The binder covered a largely hydrophobic, mostly helical surface of an alkyl transferase from Psoroptidia mites, where a stretch near the start of the target chain lay beside a helix from much later in the sequence. The starting design was a 71-residue minibinder that presented two helices to this surface.

Target sequence: MTTWFPKNERTWLERIVIRILSQGIIPKHIAFIMDGNRRFAKKLNQEKILGHSQGFIKLTETLSWCRDLGITQATLFTFSIENFKRPKEEVNYLMDLFRKQTKKVFEEMSKIKQYEICIRVYGNINLLPIDIQQGIARMVIETAKFDRFFLNICFAYTAREEMTNAFNDLQQCVDKHIIEPSDINYTTITNAMYSLGINDPDILLRTSGEIRLSDFLLWQSSFSTIFFLDALWPEFTIWHLFAAILNYQFEYRSMKKSREDYFQLLRGEDDKFCRQIYHNQQSSKNYNNYEQFIIERESKINECYEFIRNKRIEHLYSILLANDISNNNNIDMTTTRKKLITNGSDHHHHHHHHNIDGLLYEFNQSL

Starting binder sequence: GGDDDEDDEALRRRIMRLLGELGDTAEEDHRAEQEYAREGTEESLRRLIAATPVALVDLIKFYAAVREWRN

Computed backbone of the complex, before any changes:
Amino acid sequence: MTTWFPKNERTWLERIVIRILSQGIIPKHIAFIMDGNRRFAKKLNQEKILGHSQGFIKLTETLSWCRDLGITQATLFTFSIENFKRPKEEVNYLMDLFRKQTKKVFEEMSKIKQYEICIRVYGNINLLPIDIQQGIARMVIETAKFDRFFLNICFAYTAREEMTNAFNDLQQCVDKHIIEPSDINYTTITNAMYSLGINDPDILLRTSGEIRLSDFLLWQSSFSTIFFLDALWPEFTIWHLFAAILNYQFEYRSMKKSREDYFQLLRGEDDKFCRQIYHNQQSSKNYNNYEQFIIERESKINECYEFIRNKRIEHLYSILLANDISNNNNIDMTTTRKKLITNGSDHHHHHHHHNIDGLLYEFNQSL
Amino acid sequence: GGDDDEDDEALRRRIMRLLGELGDTAEEDHRAEQEYAREGTEESLRRLIAATPVALVDLIKFYAAVREWRN
């Protein structure tokens, strides 16, 4: 029962509908606000805390449906920073539930490997108990090499904290003279999010009748099809998921057009800005032509992205390696950290930011 | 004509309604299948025989509407 990989087979009608929907565009990434667990427990005259356990069961079923549909990424709003304001008993229960499910990831690692699932955690993990931080770091590092399905867990997360963290990381790059203050813009902030600007959600789905995003993925959801449901999360069915996908298919071309128009505008504005800087700098710097200026600017921006990624990877390793040092292991932490940083800097970045797998592959090679 | 957006929106709403109806009858068919598998009685078989064609009709309506929208 408490497993990430439930045995729930599709009915013959469900299989046919999956095939029908698959003739159209299937979303690659769905983000879920799994609301209504406490209300569901109350509806059944059960303790509110037990609703979170029932919600987890529904989550594992939903992930199996996503895999059958060919969806390759799911992002889950699991625990908001604001949830620390709940009664202490509930907060402790949610922490213990997370501990239990992290333990299940390791117990079921053979299935994680079979399905090639990469697990990421988005949030300020420093707010969490140290044992949870260690579990997160191990889980993220051990699954970083997988690339068939991405499971993003937002834990101790708000979009406002994420945007603040992204800006602070970019400011640190400015302080180190890697980039200029004028290089902080929509694109660089996007690439400094916990999500690294990779594969923003196609659908953002919320259960329980609330019509708001509750500080979830506010930066990343600009072109998401937003789907609100009245059903409580434990009442969520594959037919609700089919409806969300079908709605996405209805809106696909319009949203794709809006996205393309917006990024064309951004590129035009950035080009205009770059030409202005190029003209202003010609009296103080020698560039052979505008193309050389652009290449150098992009190189510095990529160094900034590598600095941020390496800082986040080193943080995860510091959580783990402190434990290994106390066990008197013969690991050279300095060489390991240098290898992770160097491997990240060797990748050529093409014009989009969708290939996190290359960085994670290099990360795994250093282990 | 000149109001293709309204016709398209009406078709989209119809497809969503048909999906909902199909979901309901597909779940009824699944429950009937489970009951027959568990009980094996003539009564449970009759309920399954009654449920499956209803779900199939709904599936056909849904698929036809989706094909119309895609064309």

All structures and binding effects described here were computed, and experiments would be needed to confirm them. Each variant was made from the best design so far, the incumbent, and compared with it. Mutations always refer to the binder.

The D29->N mutation in helix 1 made the modelled interaction stronger. Binder D29 had hydrogen-bonded to target W12, whereas the neutral asparagine lay against target L13, and binder E33, one turn further along, took over the bond to W12. The gain may have come from removing a charge beside a hydrophobic residue while the tryptophan kept a partner. This variant became the incumbent.

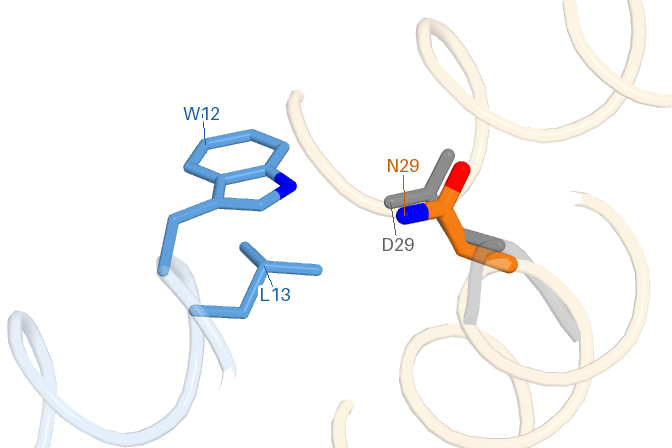
Binder mutation D29->N is shown beside target W12 and L13, with the old side chain in gray, the new one in orange and target residues in blue. The close-ups each come from a single predicted structure, whose polar contacts are dashed; the text follows the consensus of the predictions, so the two can differ.

R12->L/L19->F/A26->K was predicted to be severely damaging and was discarded. Binder R12 had lain against target F250 and hydrogen-bonded to its backbone, L19 had nestled among target W239, F242 and A243, and A26 had touched target L13 and W239. The variant could not be placed reliably, so its contacts were unknown. A lost hydrogen bond, crowding by phenylalanine and a charge in a nonpolar spot were all plausible causes.

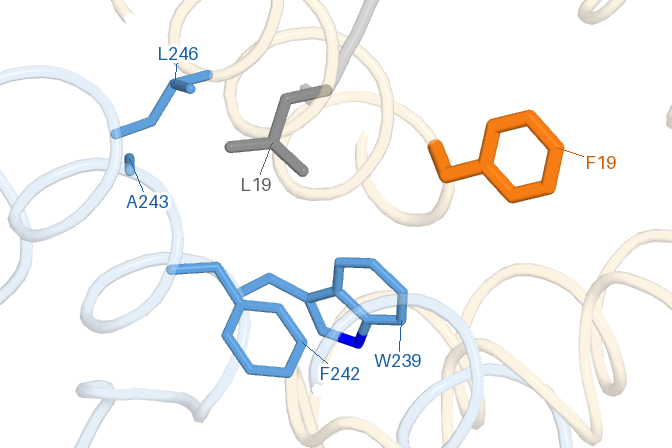
Binder L19->F is shown with target W239, F242, A243 and L246, with the variant overlaid on the incumbent's pose.

With R70->G, near the end of helix 2, the modelled interaction became weaker. The binder's arginine had rested on target Q23 and formed hydrogen bonds to Q23, Q249 and the backbone of I20. Glycine made no lasting contact. This single mutation suggested that a long hydrogen-bond donor suited the polar rim of the site, and R70 was retained.

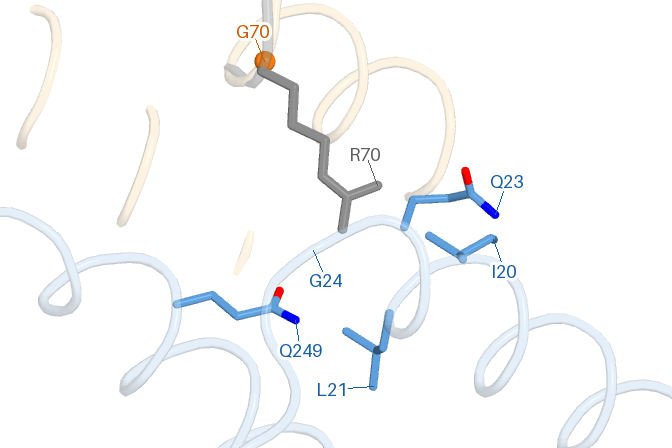
Binder R70->G is shown near target I20, L21, Q23, G24 and Q249.

The combination I15->V/G23->F/R70->K was predicted to destabilize the complex markedly. Binder V15 kept the isoleucine's contacts with target L246 and F250, and F23 rested on target W239, which glycine had only grazed. K70, however, merely brushed target Q23, G24 and Q249, without arginine's hydrogen bonds. Binder R12 also exchanged its bond to the target F250 backbone for one to N247, and binder M16 lost contact with F250. Positive charge alone apparently did not reproduce arginine's contacts, although the decline could not be assigned to one mutation. None was kept.

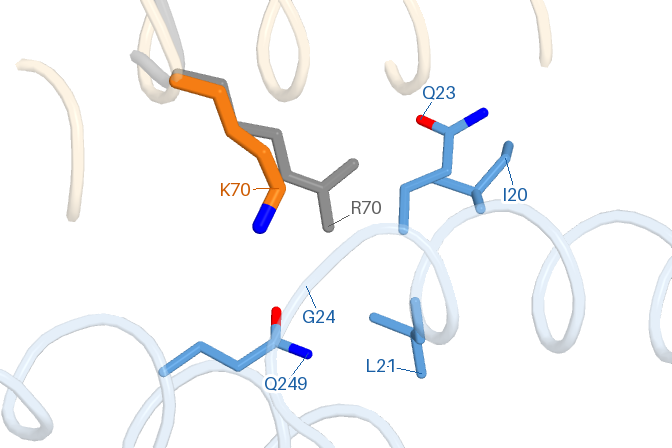
Binder R70->K is shown with target I20, L21, Q23, G24 and Q249.

T25->S/R46->E/R67->L was predicted to be advantageous and became the new incumbent. None of these positions, one in helix 1 and two in helix 2, contacted the target consistently before or after mutation. Elsewhere, binder Y63 gained a hydrogen bond to target Q23, while binder R70 lost its bond to target Q249. This exchange did not clearly explain the improvement, which may have been indirect.

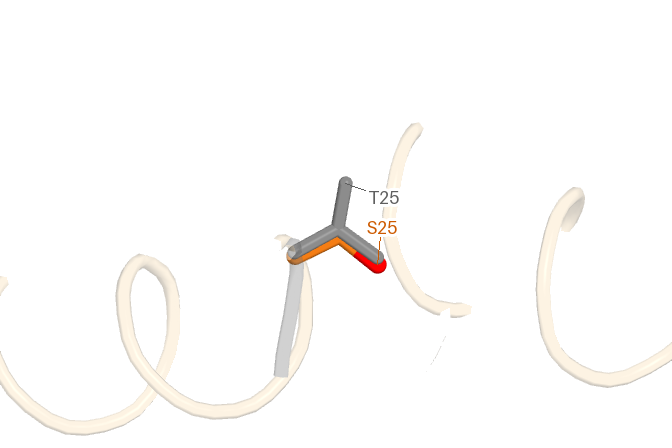
Binder T25->S is shown, with no target residue close enough to be drawn.

Y63->V was predicted to be tolerated, leaving the modelled interaction about the same. Valine preserved the helix 2 contact with target I20 but could not hydrogen-bond to target Q23. That bond therefore seemed dispensable, and a smaller hydrophobic side chain appeared sufficient here. With no advantage to the change, the incumbent kept Y63.

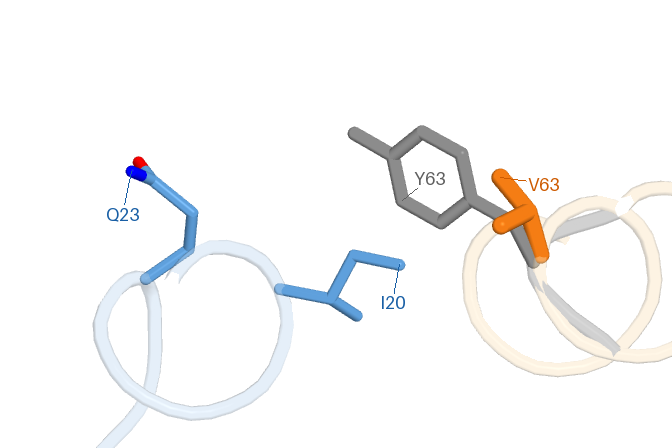
Binder Y63->V is shown next to target I20 and Q23.

For L19->Q/L59->Y/F62->A, the modelled interaction was far weaker, and the variant was dropped. All three original residues had met hydrophobic target surface: L19 at W239, F242 and A243, L59 at L13 and I16, and F62 at I20 and L246. No dependable binding pose emerged. Making the first polar, enlarging the second and truncating the third probably spoiled the fit, but their separate effects were unresolved.

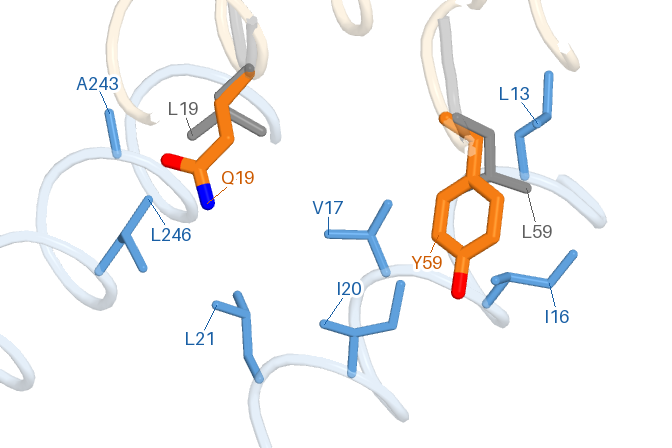
Binder L59->Y and L19->Q are shown with target L13, I16, V17, I20, L21, A243 and L246, with the variant overlaid on the incumbent's pose.

L22->P/F62->Y/Y63->D was predicted to be highly damaging and was not carried forward. Binder L22 had lain against target W239, while F62 and Y63 had together covered target I20. The variant's placement was too uncertain to assign new contacts. Proline could have disrupted helix 1, and the added hydroxyl and carboxylate would have been costly to bury against hydrophobic residues.

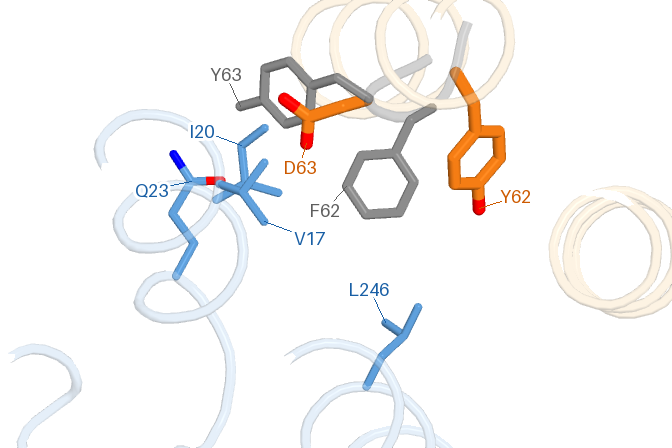
Binder F62->Y and Y63->D are shown with target V17, I20, Q23 and L246, with the variant overlaid on the incumbent's pose.

N29->D/T52->N/F62->L made the modelled interaction much weaker. In the incumbent, binder N29 only skimmed target W12 and L13, and T52 skimmed W12, whereas F62 bridged target I20 and L246. None of the replacements held a steady contact, and binder A26 and E27 lost their contacts with target L13 and W239, respectively. Leucine may have been too short to span the gap filled by phenylalanine, although the restored charge at position 29 could also have contributed. The incumbent stood.

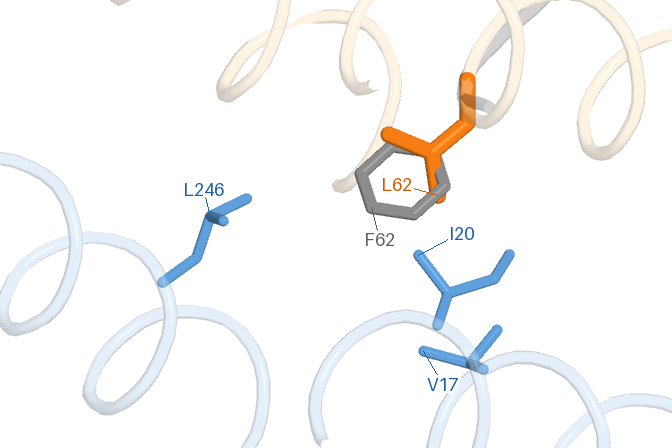
Binder F62->L is shown with target V17, I20 and L246.

E9->L/D24->V/V57->A was predicted to stabilize the complex, and all three mutations were adopted. Positions 9 and 24 in helix 1 and position 57 in helix 2 had no persistent target contact in either design. Removing two acidic side chains might have altered the binder's own stability or electrostatics, but the contacts offered no explanation.

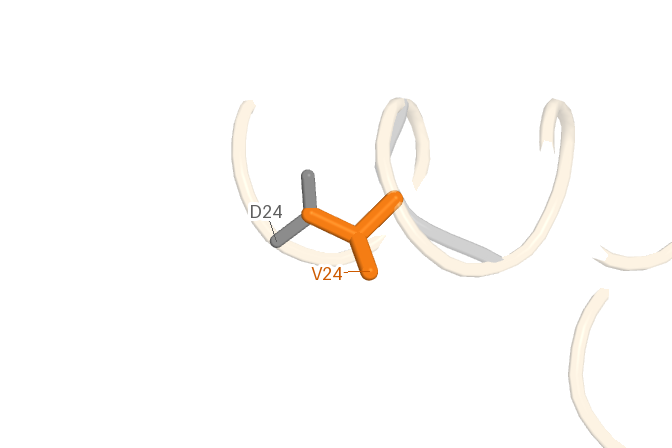
Binder D24->V is shown, with no target residue within drawing range.

The modelled interaction weakened with M16->Y/L59->V/R70->S. Binder Y16 kept methionine's contacts with target L246 and F250 and added a hydrogen bond to N247, but no longer touched A243. V59 still met target L13 and I16, while S70 lost the arginine's bonds to target I20 and Q23. Binder F62 also lost contact with target L246. The new contacts, including binder A55 on target L13 and V66 on target I20, apparently did not compensate. The result agreed with the earlier replacements of R70 without isolating that position, and the variant was set aside.

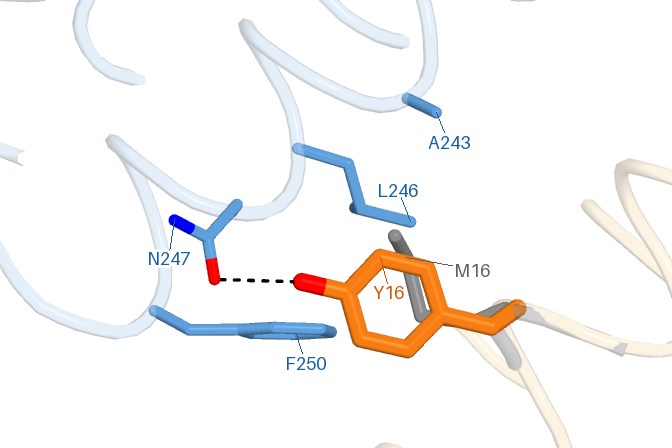
Binder M16->Y is shown with target A243, L246, N247 and F250.

L11->M/V24->D/N29->D was predicted to be damaging, leaving the incumbent in place. Helix 1 positions 11 and 24 remained out of steady contact with the target. Binder D29 recovered its hydrogen bond to target W12, and binder E33 lost its own, reversing the earlier exchange. Binder R70 also regained its bond to target Q249. The outcome was consistent with a preference for asparagine at position 29, though the other mutations may have shared responsibility.

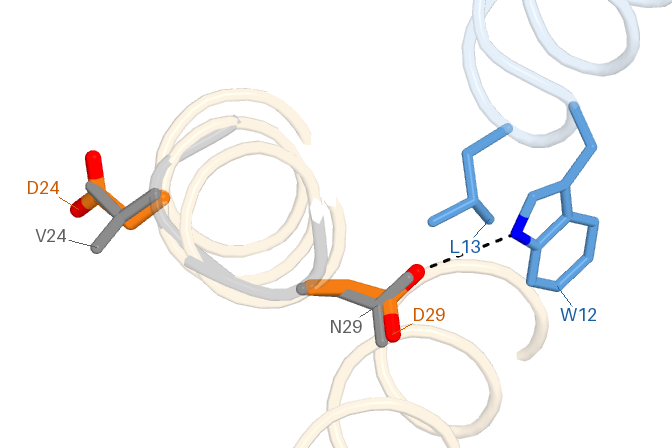
Binder N29->D and V24->D are shown with target W12 and L13.

A26->G/L59->F/F62->I was predicted to destabilize the complex and was rejected. The binder shifted on the target. Its G26 only grazed target L13 and lost alanine's contact with W239, F59 lay on target I20 instead of L13 and I16, and I62 made no stable contact. Binder M16 also lost its contact with target F250. Moving the aromatic ring from position 62 to 59 thus kept I20 covered but did not appear to preserve the original fit.

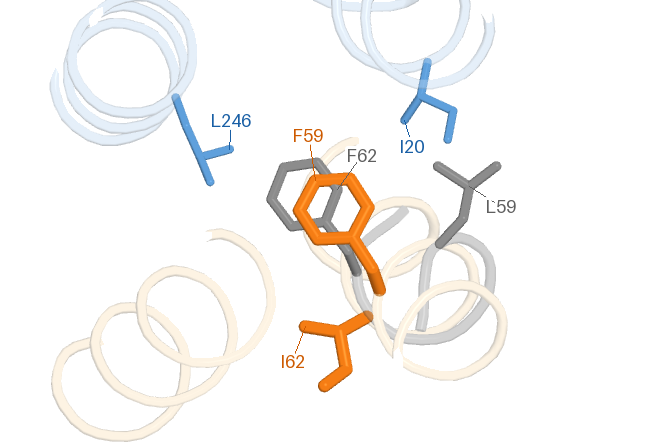
Binder L59->F and F62->I are shown with target I20 and L246, with the incumbent overlaid on the new pose.

With R12->L/L19->M/L59->G, the modelled interaction became far weaker. Binder L12 still touched target F250 but lacked arginine's hydrogen bond to its backbone and salt bridge to target E251. M19 retained target F242 and A243 but reached L246 instead of W239, and G59 no longer contacted target L13 or I16. Binder M16 and F62 also lost contact with target F250 and L246, respectively. Polar anchoring and hydrophobic packing were probably both compromised, and the variant was not kept.

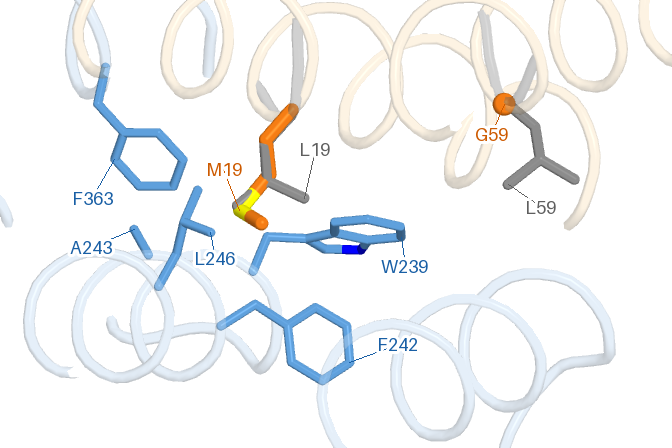
Binder L19->M and L59->G are shown with target W239, F242, A243, L246 and F363, with the incumbent overlaid on the new pose.

The best design overall carried E9->L/D24->V/T25->S/D29->N/R46->E/V57->A/R67->L. Its modelled interaction was much stronger than that of the starting design, and its interface was predicted with confidence.

Final binder sequence: GGDDDEDDLALRRRIMRLLGELGVSAEENHRAEQEYAREGTEESLERLIAATPVALADLIKFYAAVLEWRN

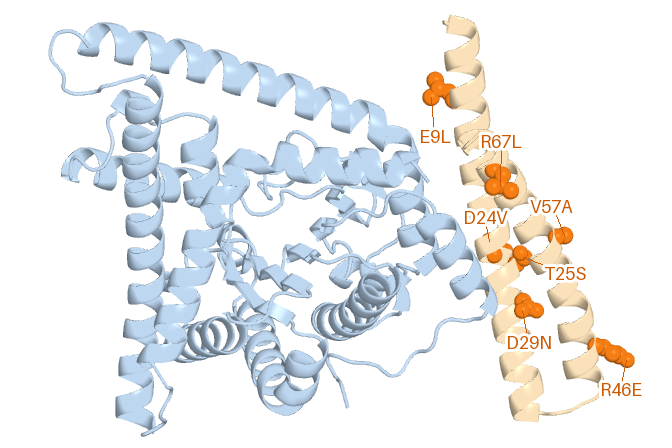
The final complex is shown with the target in pale blue, the binder in pale orange and side chains that differ from the start as orange spheres.

Overall, the predictions favored keeping the hydrophobic center of the interface and refining the positions around it. In helix 1, aliphatic I15, M16, L19 and L22 covered target W239, F242, A243, L246 and F250, with small A26 fitting against target L13 and W239. In helix 2, L59 met target L13 and I16, aromatic F62 bridged target I20 and L246, and W69 rested on target F250. Binder position 63 accepted either tyrosine or valine against target I20.

At the rim, the predictions favored arginine at binder position 70, bonded to target Q23 and the I20 backbone, and neutral asparagine at position 29, with binder E33 bonded to target W12. Binder R12, paired with target F250 and E251, also appeared worth keeping. They disfavored shortening R70, replacing L19, L59 or F62, and placing charge or proline in the hydrophobic face, although only R70 among these was tested alone, so the other cautions remained inferences from combined mutations.